A phenylalanine on one of the target's helices lay at the centre of the binding site, where the starting nanobody approached it from both CDR2 and CDR3. The target was an FZ domain-containing protein from Euacanthomorphacea. All structures and outcomes described here are computed predictions, plausible but untested by experiment.

Target sequence: MCQGLSYNQTIVPNLLGHTSQREAVTRMSFFNSITQSVCSVDIRLFLCRVYAPECVAGQVRRPCRSFCENAKRACEGLMNSFGVSWPHELQCSSFSEDSCKSSNEPTKGENCSAWLHL

Starting nanobody, numbered sequentially along the chain: DVQLVESGGGLVNPGGSLRLSCAASGRTFSTYAMGWFRQAPGKEREFVVAINSGGFAFDAVSLEGRFTISRDNAKNTVYLQINSLRPEDTAVYYCASSSTRIIDLIDWRSGFAYWGQGTLVTVSS

Predicted complex (target, then binder):
Amino acid sequence: MCQGLSYNQTIVPNLLGHTSQREAVTRMSFFNSITQSVCSVDIRLFLCRVYAPECVAGQVRRPCRSFCENAKRACEGLMNSFGVSWPHELQCSSFSEDSCKSSNEPTKGENCSAWLHL
Amino acid sequence: DVQLVESGGGLVNPGGSLRLSCAASGRTFSTYAMGWFRQAPGKEREFVVAINSGGFAFDAVSLEGRFTISRDNAKNTVYLQINSLRPEDTAVYYCASSSTRIIDLIDWRSGFAYWGQGTLVTVSS
């Protein structure tokens, strides 16, 4: 899912607190088929920025609320057509408009690492 | 073989809360998705909420977030917290488990292969 993005370094814990990349991959697997659909670009980019955030020199970048809102606008209708609501762990109110401007925040993780091919 | 046993059903007043439990046995609980479904008298069984093996939870769009799933892997138990109970929530609630570790948005419904016998929740009108 997150191969071939504009970044190749991430960190654990991720923005939701998952302590391994395997855990993050398993969580994201619910979305595997949707990343090959008409809303795929917005949701793929957003999911990767949450579950496998960009890490530069031990600093993590968070997505803006507007990035979440764009993904939700593009894909929520498709999710609802399969009977499920927009995920509670991805509520856009949990992201600030200023979070993308604070890309140099220190992390609890020790080092950036490559995204695993799983 | 997988066995699922629900408990915690009963009679409750409107506006109340209730927590259902589902005890699982017969295989490693933590590696599979778990879910809650319900069936009111004379109606088809409907989806309530589920949680995948990685802990990602998703709920039915129609239920407005009143239903929360959680799991305790040490006890092989999954829970359903029901808040703000309404008379239309009266149903038999079923616990279910997936046959596979991975469930996907497109076909998640068909992934639930193992079912408990259900527990009755009655909300007074």

That phenylalanine, target F30, belonged to a hydrophobic surface that included F31, I34, M79, F82 and V84. The binder met it with F56 and F58 from CDR2 and L105 and W108 from CDR3. At the edges, binder D59 hydrogen-bonded to target loop residues S85 and H88, and binder D104 to target S33.

## Mutant 1: position 108

Against the target, the mutant with W to F at position 108 was predicted to perform better than the starting design. In CDR3, the tryptophan had rested against target F30 and V84 and hydrogen-bonded to the backbone of F82. Phenylalanine kept the hydrophobic contacts, and binder R109 took over the bond, although binder D59 lost its bond to target H88. The smaller ring apparently sufficed, and this became the best design so far.

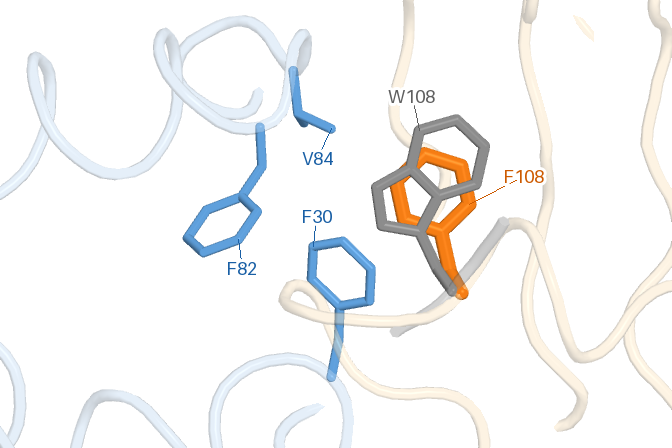
W to F at binder position 108 beside target F30, F82 and V84, with the old side chain gray, the new one orange and target residues blue. Dashes in these pictures mark polar contacts in a single prediction; some don't hold up in repeat predictions, and the text doesn't count them.

## Mutant 2: position 56

The substitution of F to S at position 56 was a large predicted regression from the best design so far. This CDR2 phenylalanine had lain among target R27, F30, F31, P87 and E89, whereas serine made no lasting contact. Binder L105 also exchanged target V84 for F31. A small polar side chain probably left the largely hydrophobic recess unfilled.

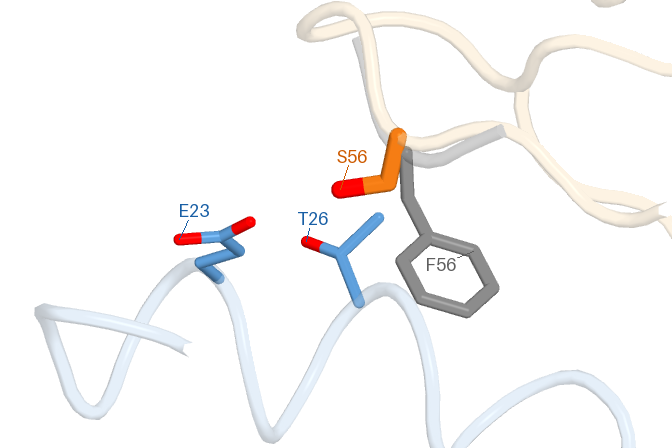
F to S at position 56, with the old binder laid onto the new pose, near target E23 and T26.

## Mutant 3: positions 58 and 104

With F to Y at position 58 and D to P at position 104, predicted affinity fell far below that of the best design so far. Binder F58 had covered target F30 and V84, and D104 had bonded to both the side chain and backbone of target S33. The mutant could not be placed reliably. A hydroxyl on a nonpolar surface, or a proline lacking aspartate's hydrogen bonds, could have been responsible.

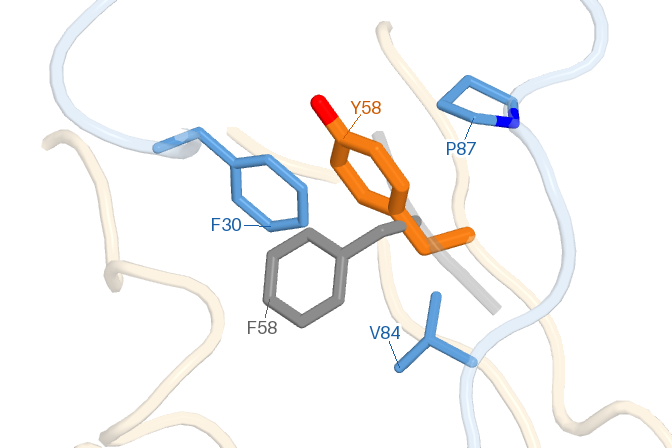
F to Y at position 58, with target F30, V84 and P87.

## Mutant 4: position 109

The mutant with R to Y at position 109 was predicted to perform far worse than the best design so far. Tyrosine gave up arginine's hydrogen bond to the backbone of target F82 and found no stable partner. The binder shifted, losing the contact of its F56 with target R27 and a backbone bond from its D59 to target S85. Arginine's long, flexible donor may have helped to hold CDR3 in place.

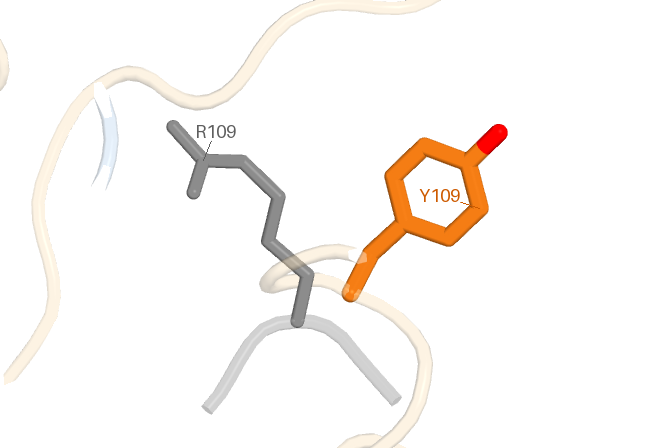
R to Y at position 109, with the old binder laid onto the new pose and no target residue close enough to draw.

## Mutant 5: position 102

Changing I to Y at position 102 left the modelled outcome about level with the best design so far. Isoleucine had touched target S29, and tyrosine reached T26 as well. Extra bulk on this polar part of the helix seemed to offer little, and isoleucine was kept.

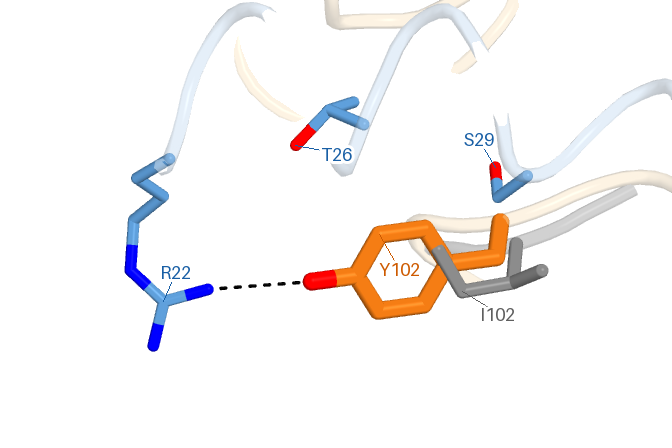
I to Y at position 102, with target R22, T26 and S29.

## Mutant 6: positions 105 and 109

After L to F at position 105 and R to V at position 109, predicted affinity was lower than in the best design so far. Phenylalanine preserved leucine's backbone bond to target F30 and its contacts with F30, I34, M79 and F82, but lost V84. Valine dropped the bond to the backbone of target F82, and a backbone bond to target S85 passed from binder D59 to V61. The result was consistent with a role for arginine, although the substitutions were not separated.

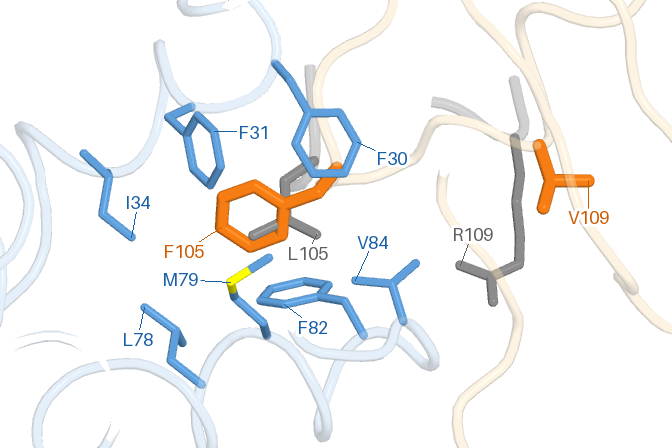
L to F at position 105 and R to V at position 109, with target residues including F30, I34, M79, F82 and V84.

## Mutant 7: position 56

The mutant with F to Y at position 56 was predicted to fare far worse than the best design so far. No dependable binding arrangement emerged, though only a hydroxyl had been added. The recess beside target F30, F31 and P87 may have lacked either the room or a hydrogen-bonding partner for it.

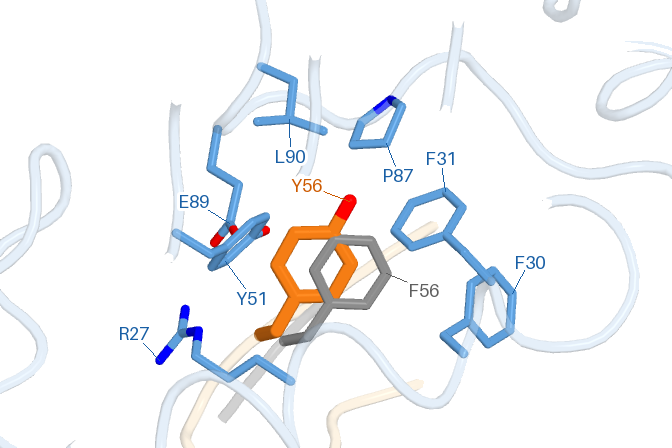
F to Y at position 56, laid onto the earlier design's pose, with target residues including F30, F31, Y51 and P87.

## Mutant 8: positions 56 and 108

Combining F to M at position 56 with F to G at position 108 gave a large computed regression from the best design so far. Both rings had contacted target F30, and without them the binder's position was uncertain. Glycine removed the side chain covering target V84, while flexible methionine may have filled the recess poorly. Their individual costs remained unknown.

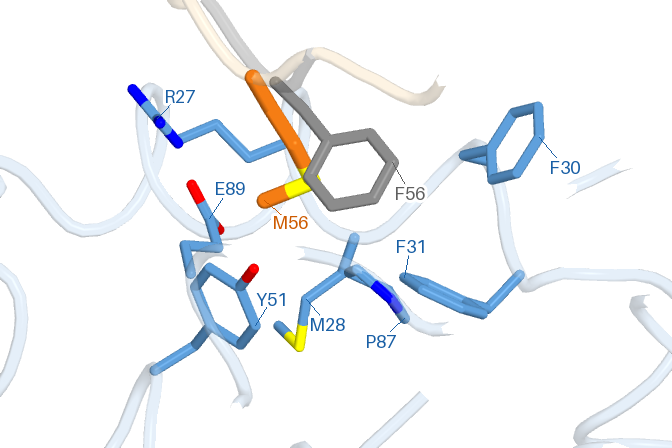
F to M at position 56, laid onto the earlier design's pose, with target residues including R27, F30, F31 and P87.

## Mutant 9: positions 57 and 108

With A to T at position 57 and F to Y at position 108, predicted affinity declined from the best design so far. Neither alanine nor threonine engaged the target consistently. Tyrosine retained target V84 but lost F30, perhaps because its hydroxyl displaced the ring. An indirect effect of threonine on CDR2 could not be excluded.

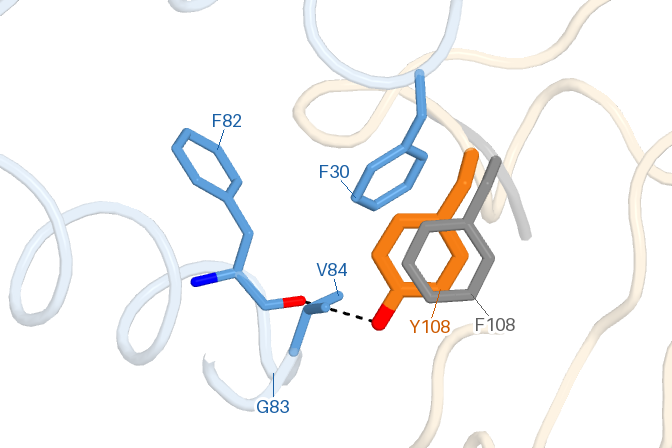
F to Y at position 108, with target F30, F82, G83 and V84.

## Mutant 10: position 55

The mutant with G to Q at position 55 was predicted to perform on par with the best design so far. Glycine's backbone had bonded to target R27, whereas glutamine only grazed E89. Backbone bonds from binder G54 to target R27 and from binder D59 to target S85 also disappeared. The contacts did not explain why these losses were tolerated, and glycine was retained.

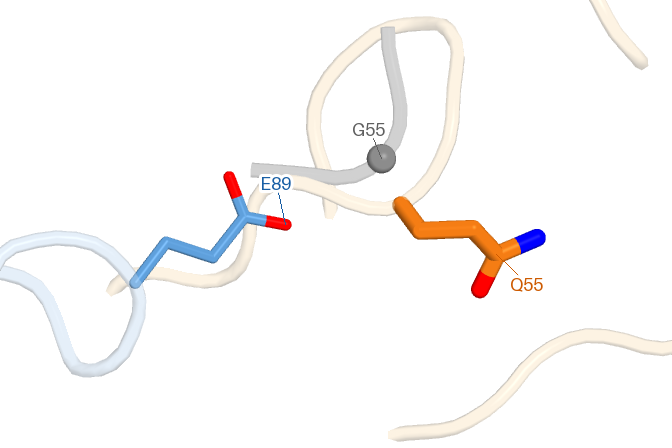
G to Q at position 55, with the old binder laid onto the new pose, near target E89.

## Mutant 11: positions 52 and 56

Together, N to E at position 52 and F to L at position 56 gave a large predicted improvement on the best design so far. Asparagine had bonded to the backbone of target T26 and R27; glutamate instead lay against F30. Leucine kept target F30, F31 and E89, and traded R27 and P87 for L16 and L90.

Nearby, binder S53 bonded to target R27, and the backbone of binder A57 to target H88 and E89. Binder G54 lost its bond to target R27, and binder L105 its contacts with target I34 and F82. A compact, branched hydrophobe may have let CDR2 settle against the target loop, but neither substitution was tested alone. Both were carried forward.

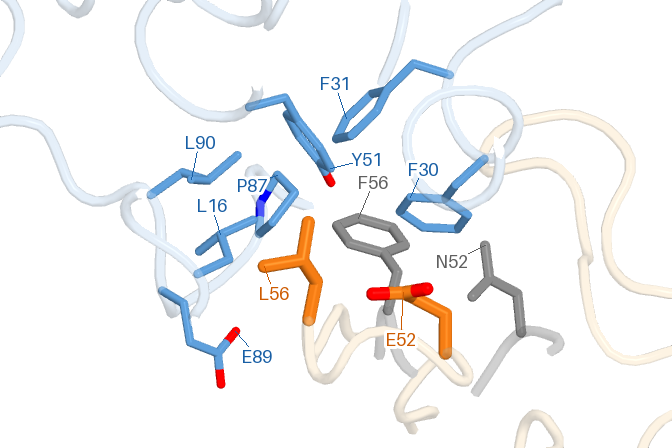
F to L at position 56 and N to E at position 52, with target residues including L16, F30, F31, E89 and L90.

## Mutant 12: position 54

With G to N at position 54, predicted affinity was weaker than in the best design so far. Glycine had only brushed target H18 and R27. Asparagine leaned against H18, while binder L105 lost target V84. The added contact brought no benefit, possibly because this part of CDR2 needed glycine's small size or flexibility.

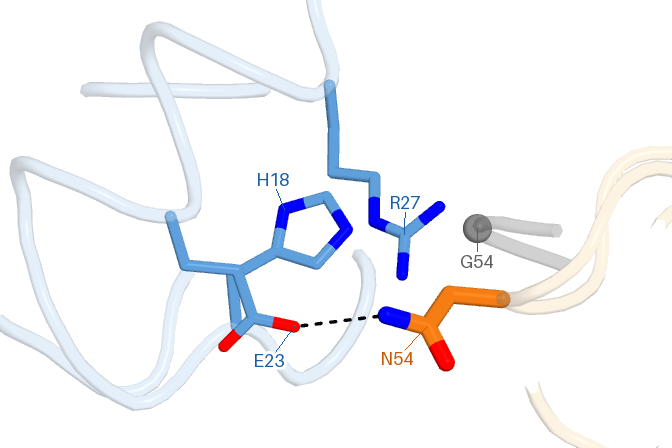
G to N at position 54, with target H18, E23 and R27.

## Mutant 13: position 106

The mutant with I to L at position 106 was predicted to perform much like the best design so far. Leucine added target I34 and M79 to isoleucine's contacts with S33 and F82. Either aliphatic side chain apparently covered this surface adequately, and isoleucine stayed.

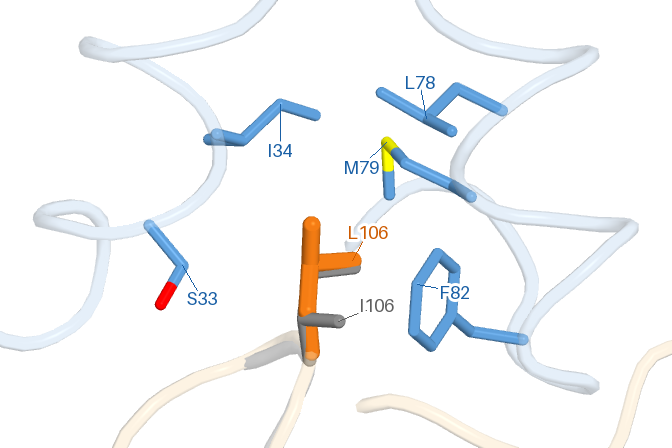
I to L at position 106, with target S33, I34, L78, M79 and F82.

## Mutant 14: positions 57 and 58

The pairing of A to T at position 57 with F to P at position 58 was a large modelled regression from the best design so far. No reliable complex was obtained. Alanine's backbone had bonded to target H88 and E89, and phenylalanine had covered target F30 and V84. Proline removed that ring and may have distorted the neighbouring backbone, although branched threonine could also have contributed.

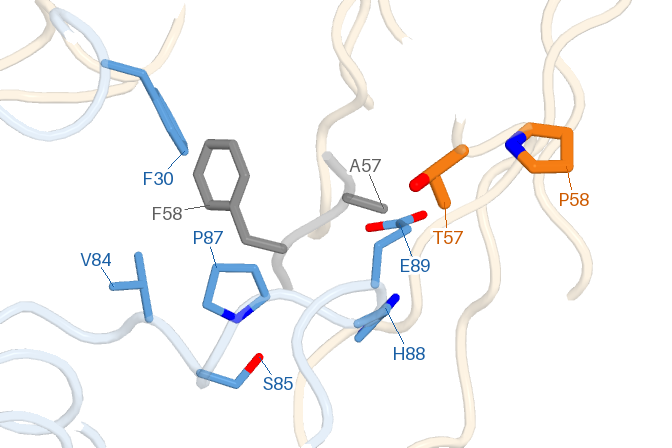
A to T at position 57 and F to P at position 58, laid onto the earlier design's pose, with target residues including F30, V84, H88 and E89.

## Mutant 15: positions 57 and 59

With A to S at position 57 and D to S at position 59, predicted affinity rose above that of the best design so far. Binder S57 kept alanine's backbone bonds, rested against target H88 and added a side-chain bond to E89. Binder S59 preserved aspartate's bonds to target S85 and gained one to H88. Between them, binder F58 reached target M79 and P87.

Binder V61 gained target V84 but lost its backbone bond to G83, while binder L56 and I102 lost target F30 and S29, respectively. Small hydroxyl side chains seemed to suit this polar loop, though the gain could be assigned only to the pair. Both were kept.

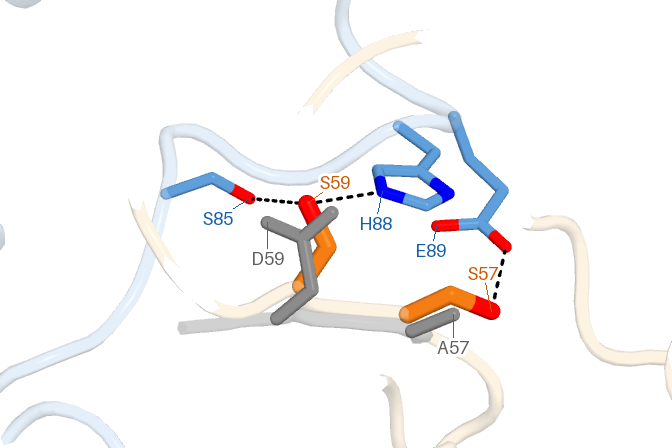
D to S at position 59 and A to S at position 57, with target S85, H88 and E89.

## The resulting design

Mutant 15 was the best overall, and was predicted to bind far better than the starting design, with a confidently modelled interface. It carried N to E at position 52, F to L at 56, A to S at 57, D to S at 59 and W to F at 108.

Final sequence: DVQLVESGGGLVNPGGSLRLSCAASGRTFSTYAMGWFRQAPGKEREFVVAIESGGLSFSAVSLEGRFTISRDNAKNTVYLQINSLRPEDTAVYYCASSSTRIIDLIDFRSGFAYWGQGTLVTVSS

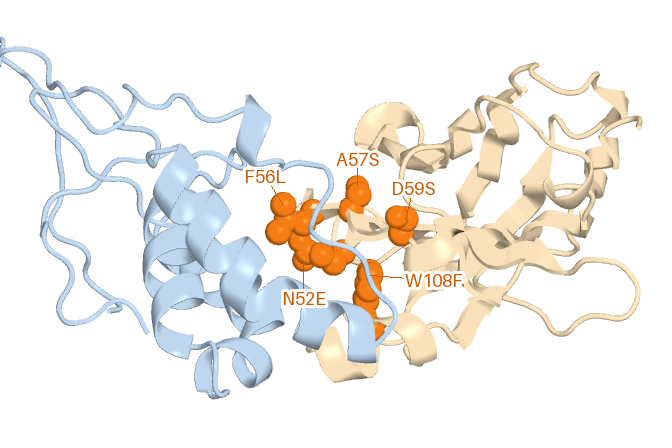
The whole final complex, with the target pale blue, the binder pale orange and side chains that differ from the start as orange spheres.

## What the target wanted from a binder

The predictions favored nonpolar cover for the surface around target F30, supplied by phenylalanines at binder positions 58 and 108 and leucine at 105, with isoleucine or leucine at 106. Position 56 needed a hydrophobic side chain beside target F31 and P87, and did best as leucine accompanied by glutamate at 52. Along target S85 to E89, backbone pairing and serines at binder positions 57 and 59 were favored. Arginine at 109 and glycine at 54 were worth preserving, and aspartate at 104 maintained the bonds to target S33.

The predictions argued against serine or tyrosine at binder position 56, tyrosine at 109 and asparagine at 54. More tentatively, since they appeared only in combinations, they disfavored tyrosine at 58 or 108, proline at 58 or 104, threonine at 57 and glycine at 108. Additional contacts at binder positions 102 and 106 brought no predicted gain.